Designing a minibinder against a DUF7718 domain protein

The target is a DUF7718 domain-containing protein from Haloferacaceae.

Target sequence: MRGEDSPRDYDREFTTPLEFRVRRRIGYSHDHGMVTRFVVQLEYRFDDGWREVVRFDHDPEGEQDHDVTVEGVHMDVYRDGEKIRSPEIFPPMPANDALTSAEEHLTQHGERYIKRFEEWHDIRRNR

Starting binder sequence: MTLKEQYRKAKEELIKAFGLPPDSSAYKNVLEFFEENIDDVKDEEFIKLAYKVAEKMVKRMLAQ

Backbone model:
């Protein structure tokens, strides 16, 4: 097994279908009640698999060194399979709060991000 | 009954509940929805959630 699979696995990982062709994926690891890593992302289904729409992550020990407690909480925005921007959505905060904030943000704004993604990719919106 | 069998049954029950004709867009989307999420079926709670999401989709489509 390649090491990338191991370091990228989360202690808990779950997927929530939101709409036809749309799901939310959450993964997090923790130690004594403190979140140490997380991902919260929206994904869109194409014929060949699921693709990222927007992604929040916290991975201070990873190669990219994403640390929400120092850098704030950024939302990676994807178009054509590429990260095209990463705006700061929330200021620096503890990782537990960042995870909750990212989840709430996608609950409140996710439909807008999906519609924009569909428009960018010329996808029909009747679902 | 296995989780996979329960999942297929939930799909069939949804189709039956709304009387979806096999050549309708709603029927096709229900099939696609259940297929696209089959690898994430881990417990009965997922199946209940998937049913609710698909039901909402069908209601929206039929209201158009």
């Amino acid at each position: 097994m390649r090491g990338e699979d191991s370091p990228r696995d989360y202690d808990r990982e779950f997927t929530t279908p939101l709409e036809f062709r749309v799901r939310r994926r959450i993964g997090y690891s923790h130690d004594h009640g403190m979140v140490t890593r997380f991902v919260v992302q929206l994904e869109y289904r194409f014929d060949d698999g699921w693709r990222e729409v927007v992604r929040f992550d916290h991975d201070p020990e990873g190669e990219q060194d994403h640390d929400v407690t120092v850098e704030g909480v950024h939302m990676d925005v994807y178009r054509d399979g590429e990260k095209i921007r990463s705006p700061e959505i929330f200021p620096p905060m503890p990782a537990n709060d960042a995870l909750t904030s990212a989840e709430e943000h996608l609950t409140q704004h996710g439909e807008r991000y999906i519609k924009r993604f569909e428009e960018w990719h010329d996808i029909r919106r009747n679902r | 009954m296995t989780l996979k069998e329960q999942y297929r049954k939930a799909k069939e029950e949804l189709i039956k509940a709304f009387g979806l004709p096999p050549d309708s867009s709603a029927y096709k989307n229900v099939l696609e929805f259940f297929e696209e999420n089959i690898d994430d079926v881990k417990d009965e709670e997922f199946i209940k959630l998937a049913y609710k999401v698909a039901e909402k989709m069908v209601k929206r489509m039929l209201a158009q």

All structures and outcomes here are computed predictions, and none has been confirmed by experiment.

Step 1. Binder Glu32, in helix 2, touches target Phe20 and forms a salt bridge with Arg21. Binder Asn37 grazes target Pro17 and Trp50, while binder Val53, in helix 3, rests on target Leu18 and Glu19. What do E32M, N37L and V53N do together? Prediction: Binding is reduced, and no reliable pose emerges. Losing a charge pair or making a packing residue polar could each be responsible.

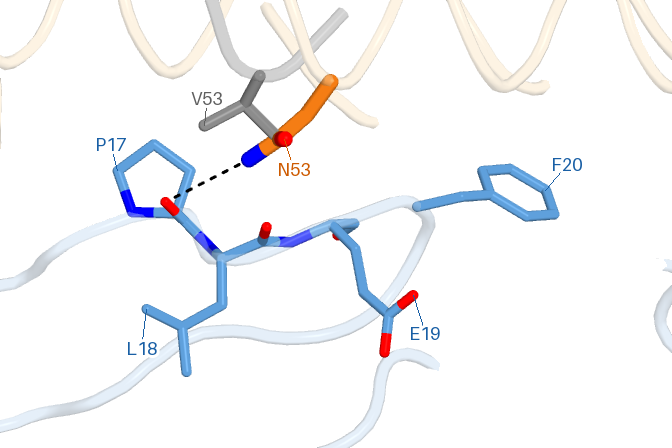
V53N near target Pro17, Leu18, Glu19 and Phe20, with the old side chain gray, the new one orange and target residues blue. The close-ups each come from a single predicted structure, whose polar contacts are dashed; only those that persist from model to model count as bonds in the text.

Step 2. Binder Met57, in helix 3, lies against target Phe20. How does M57E fare? Prediction: The change is tolerated but is not carried forward. Glu57 still meets Phe20, perhaps through the carbon stem it shares with methionine. Binder Glu32 loses its salt bridge in this model, which suggests that the pairing is dispensable.

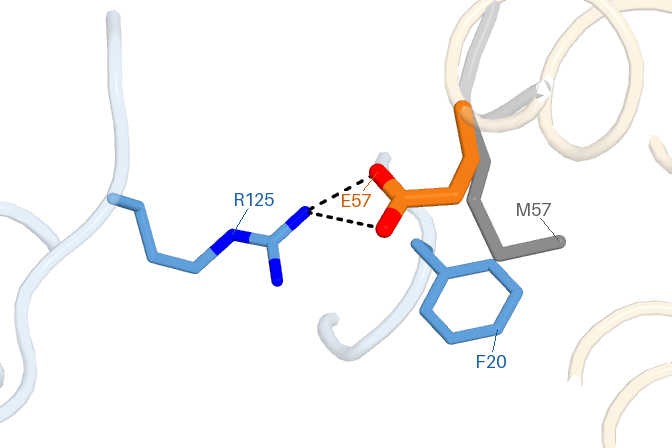
M57E near target Phe20 and Arg125, with the old binder laid onto the new pose.

Step 3. Binder Glu36, in helix 2, hydrogen-bonds to the backbone of target Arg21 and touches Arg45 and Trp50. Binder Gln64 brushes target Asn126 and Arg127. What follows from E36R and Q64K, plus E32G at the salt bridge? Prediction: The combination is damaging, and the binder's placement becomes uncertain. Added positive charge may repel the target's arginines, and glycine may loosen the helix.

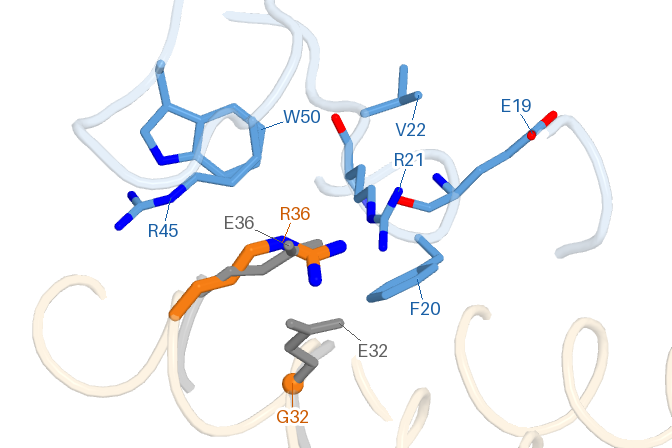
E36R and E32G on the earlier design's pose, near target Phe20, Arg21, Arg45 and Trp50.

Step 4. Binder Glu32 and Glu36 both contact target Arg21, and binder Arg60 just reaches target Glu19. What about E32I, E36Y and R60Y? Prediction: Binding is greatly reduced, with no dependable pose. Bulky, uncharged side chains may suit this arginine-rich patch poorly, though no single change can be blamed.

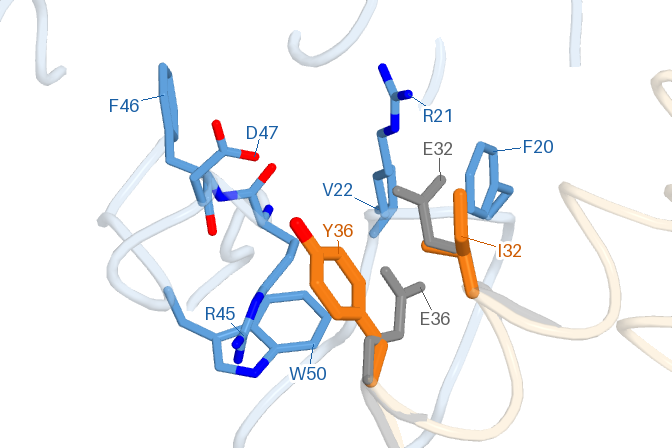
E36Y and E32I on the earlier design's pose, near target Phe20, Arg21, Arg45 and Trp50.

Step 5. What if E36K alone replaces the binder glutamate that touches target Arg21, Arg45 and Trp50? Prediction: Predicted binding is reduced, and the complex has no trustworthy arrangement. Lysine cannot accept a hydrogen bond through its side chain and brings positive charge toward two arginines, so this position probably prefers an acid.

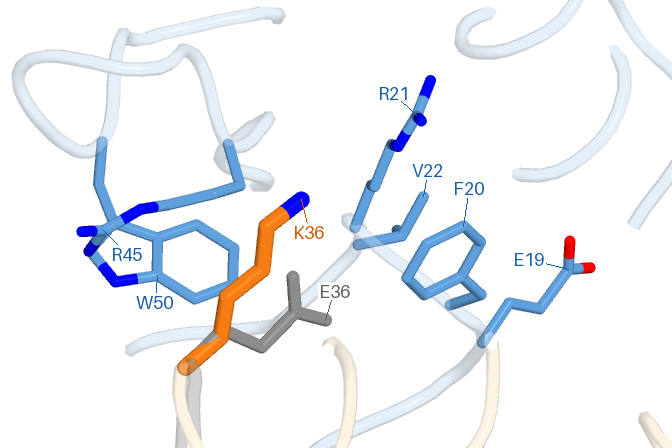
E36K on the earlier design's pose, near target Arg21, Arg45 and Trp50.

Step 6. Binder Lys11 sits in helix 1 and has no lasting contact with the target. Does K11M matter? Prediction: Binding is greatly improved, and this becomes the best design so far. Met11 makes no steady contact either, so the interface does not explain the gain. Methionine might help the binder's own helices pack, but that is conjecture.

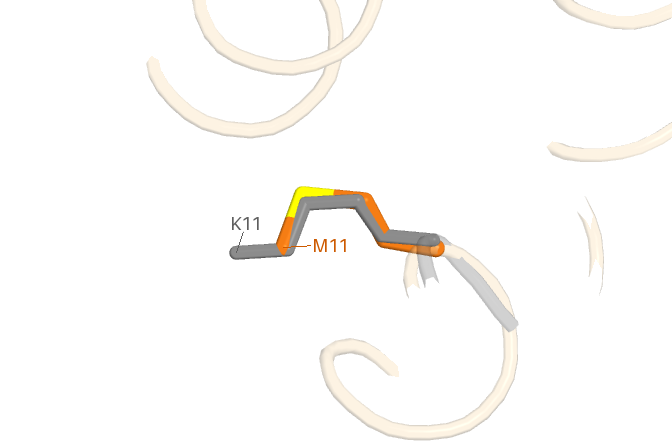
K11M, with no target residue close enough to be drawn.

Step 7. With Met11 in place, binder Glu32 still touches target Phe20 and pairs with Arg21. What is the effect of E32Q? Prediction: The change is damaging. Gln32 keeps the Phe20 contact but cannot form the salt bridge. Since that bridge vanished harmlessly in step 2, any benefit from the acid probably depends on its surroundings.

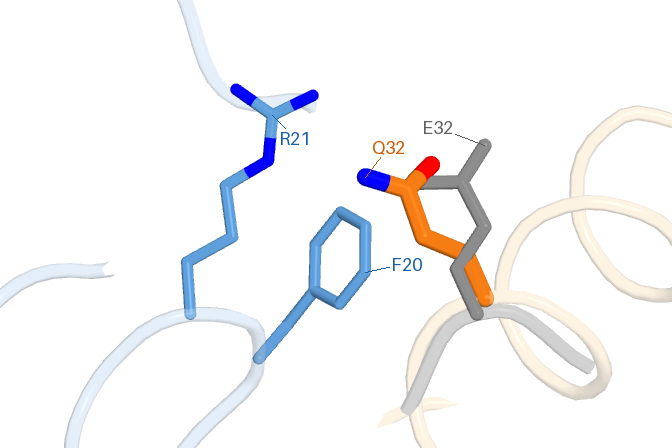
E32Q beside target Phe20 and Arg21.

Step 8. In helix 3, binder Phe46 and Leu49 both press on target Pro17, and binder Met61 skims target Asn126. How does the design respond to F46I, L49D and M61R? Prediction: Binding falls sharply, and no convincing pose remains. Removing a ring and putting a charge beside the nonpolar proline could both disrupt packing, but their effects are not separated here.

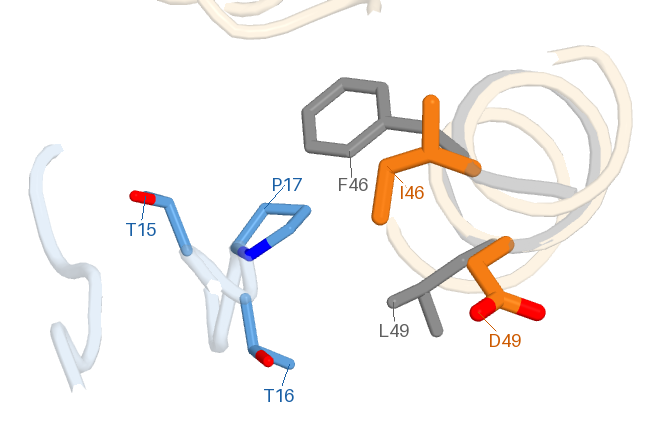
F46I and L49D on the earlier design's pose, near target Thr15, Thr16 and Pro17.

Step 9. Binder Met57 contacts target Phe20. What happens when M57F offers one aromatic ring to another? Prediction: Binding is reduced. Phe57 still touches Phe20, while binder Glu32 no longer does. With glutamate tolerated here, the position may suit a slender, flexible side chain better than a rigid ring.

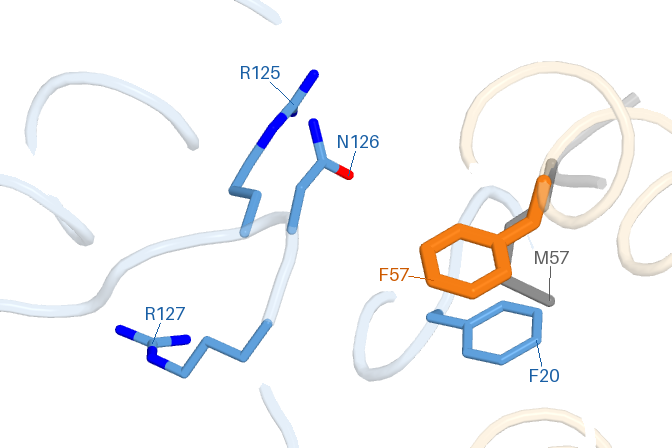
M57F near target Phe20, Arg125, Asn126 and Arg127.

Step 10. Binder Asn37, in helix 2, makes only glancing contact with target Pro17 and Trp50. What does the larger side chain of N37Y bring? Prediction: It is severely damaging, leaving the binding mode unresolved. Tyrosine may be too large for the gap, so a light contact need not mean spare room.

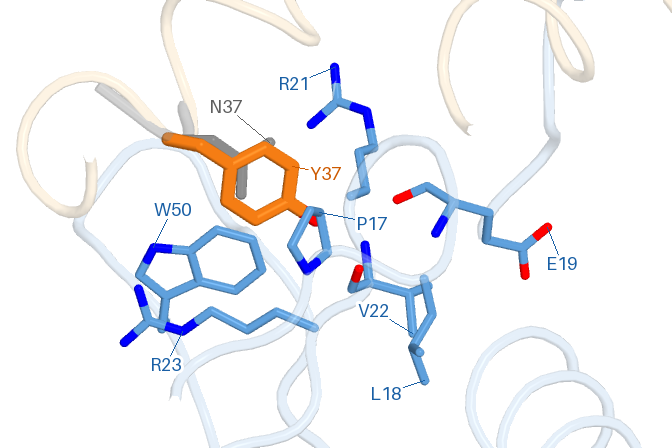
N37Y on the earlier design's pose, near target Pro17, Arg23 and Trp50.

Step 11. Binder Glu36 now touches target Phe20, Arg45 and Trp50 and hydrogen-bonds to the Arg21 backbone. What comes of shortening it with E36D? Prediction: The change is advantageous and joins Met11 in the best design so far. Asp36 gives up the other contacts and forms a salt bridge with Arg45, while binder Leu49 gains contact with target Thr16. The shorter acid may hold its charge in a better place or let the helices settle differently.

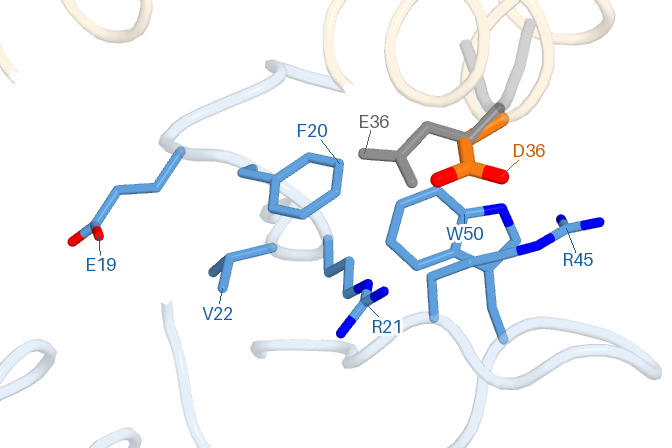
E36D near target Phe20, Arg21, Arg45 and Trp50.

Step 12. Binder Phe46 rests on target Pro17. How does F46I, which keeps the position hydrophobic, perform alone? Prediction: Binding is strongly reduced, and the binder finds no definite position. Aromatic faces pack well against proline rings, and branched isoleucine probably cannot supply that surface. This change could account for much of the loss in step 8.

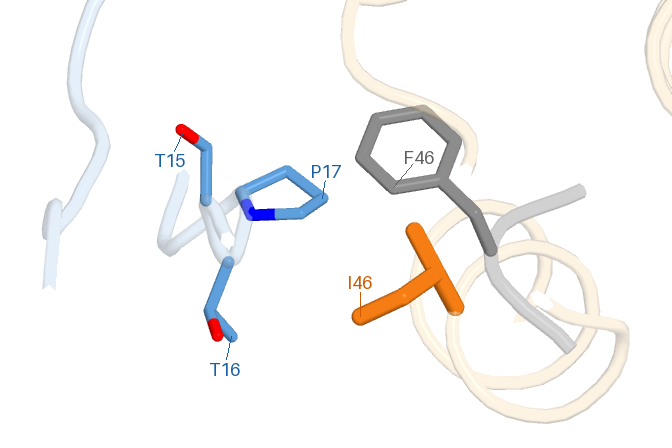
F46I near target Thr15, Thr16 and Pro17.

Step 13. Binder Ser25 has no steady target contact, binder Phe33 touches target Pro17 and Phe20, and binder Phe46 also meets Pro17. Where do S25K, F33L and F46P lead? Prediction: Together they are very damaging, and no pose can be trusted. Both rings around Pro17 are gone, and proline may distort helix 3, though the individual costs are unknown.

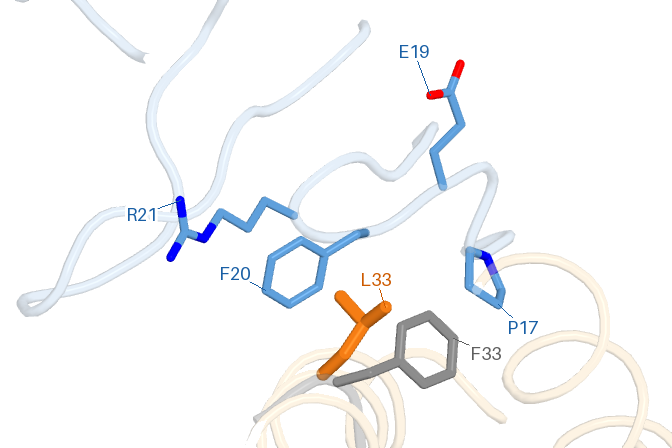
F33L on the earlier design's pose, near target Pro17, Glu19, Phe20 and Arg21.

Step 14. Binder Asp40, in helix 2, touches target Thr15 and forms a salt bridge with Arg23. What does D40Q do? Prediction: Binding is essentially unchanged, and Asp40 stays. Gln40 loses the bridge but hydrogen-bonds to Thr15, and binder Met57 and Met61 pick up contacts. These gains may offset the missing charge.

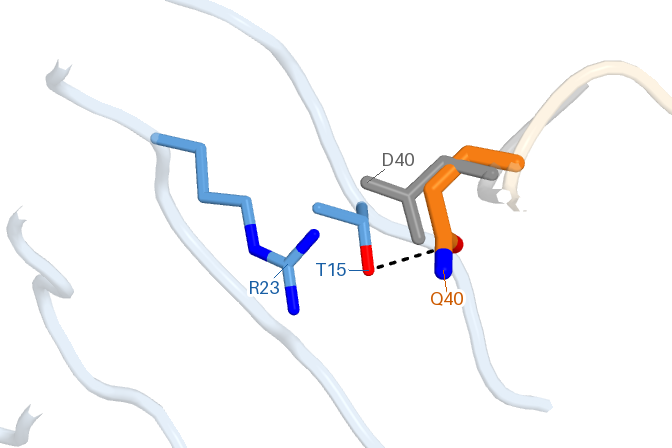
D40Q beside target Thr15 and Arg23.

Step 15. Binder Phe33 lies on target Pro17 and Phe20, binder Asp36 pairs with target Arg45, and binder Gln64 lightly touches target Asn126 and Arg127. What is the result of F33Q, D36E and Q64R? Prediction: Predicted binding is much reduced. Gln33 keeps Phe20 but loses Pro17, Glu36 retains the salt bridge, and Arg64 meets Asn126. The missing ring is a plausible cause, although the change that helped in step 11 is also undone.

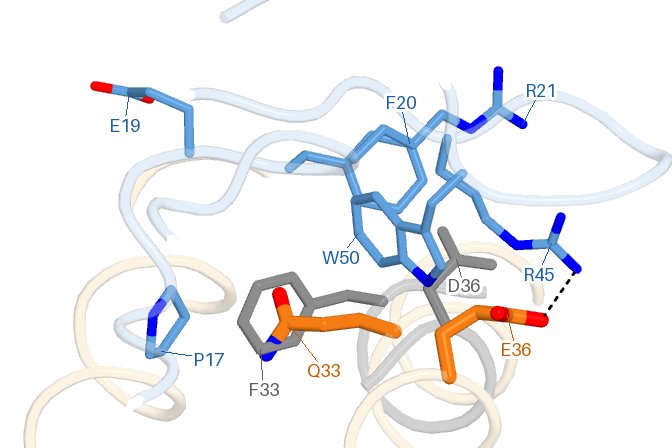
D36E and F33Q near target Pro17, Phe20, Arg21, Arg45 and Trp50.

Step 16. Binder Glu32 contacts target Phe20 and Arg21, binder Phe46 sits on target Pro17, and binder Arg60 now touches target Arg127. How do E32Q, F46Y and R60Q combine? Prediction: Binding is improved, and all three are carried forward. Tyr46 keeps a ring on Pro17, while Gln32 and Gln60 have no steady target contact. Binder Asn37 now packs against target Trp50, and binder Val53 gains Pro17 and Leu18. Removing a positive charge beside Arg127 may help, but no change earns the credit alone, and E32Q by itself was damaging in step 7.

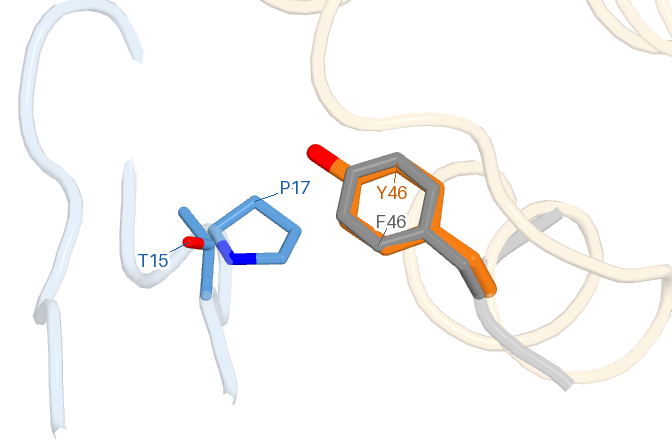
F46Y beside target Thr15 and Pro17.

The best design overall carries K11M, E32Q, E36D, F46Y and R60Q. Its predicted binding is greatly improved over the start, and its interface is modelled with confidence.

Final binder sequence: MTLKEQYRKAMEELIKAFGLPPDSSAYKNVLQFFEDNIDDVKDEEYIKLAYKVAEKMVKQMLAQ

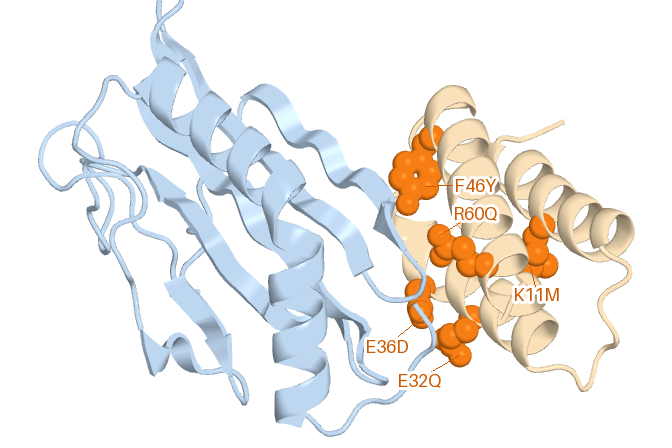
The final complex, with the target pale blue, the binder pale orange and side chains that differ from the start as orange spheres.

What does this target want from a binder? The predictions favor nonpolar packing from helices 2 and 3 along the target stretch from Pro17 to Phe20. Binder Phe33 and an aromatic residue at 46 cover Pro17, joined by Leu49 and Val53, while binder Asn29, Phe33 and a flexible side chain at 57 meet Phe20. Beside this patch, they favor a short acid at binder position 36 facing target Arg45, asparagine at 37 next to target Trp50, and aspartate or glutamine at 40 near target Thr15. The acid at binder position 32 helps in one setting and is dispensable in another, and methionine at 11 is favored despite lying away from the interface. The predictions argue against positive charge at 36, bulky rings at 37 or 57, and losing the ring at 46. Replacing Phe33 also looks risky, though it was only tried alongside other changes.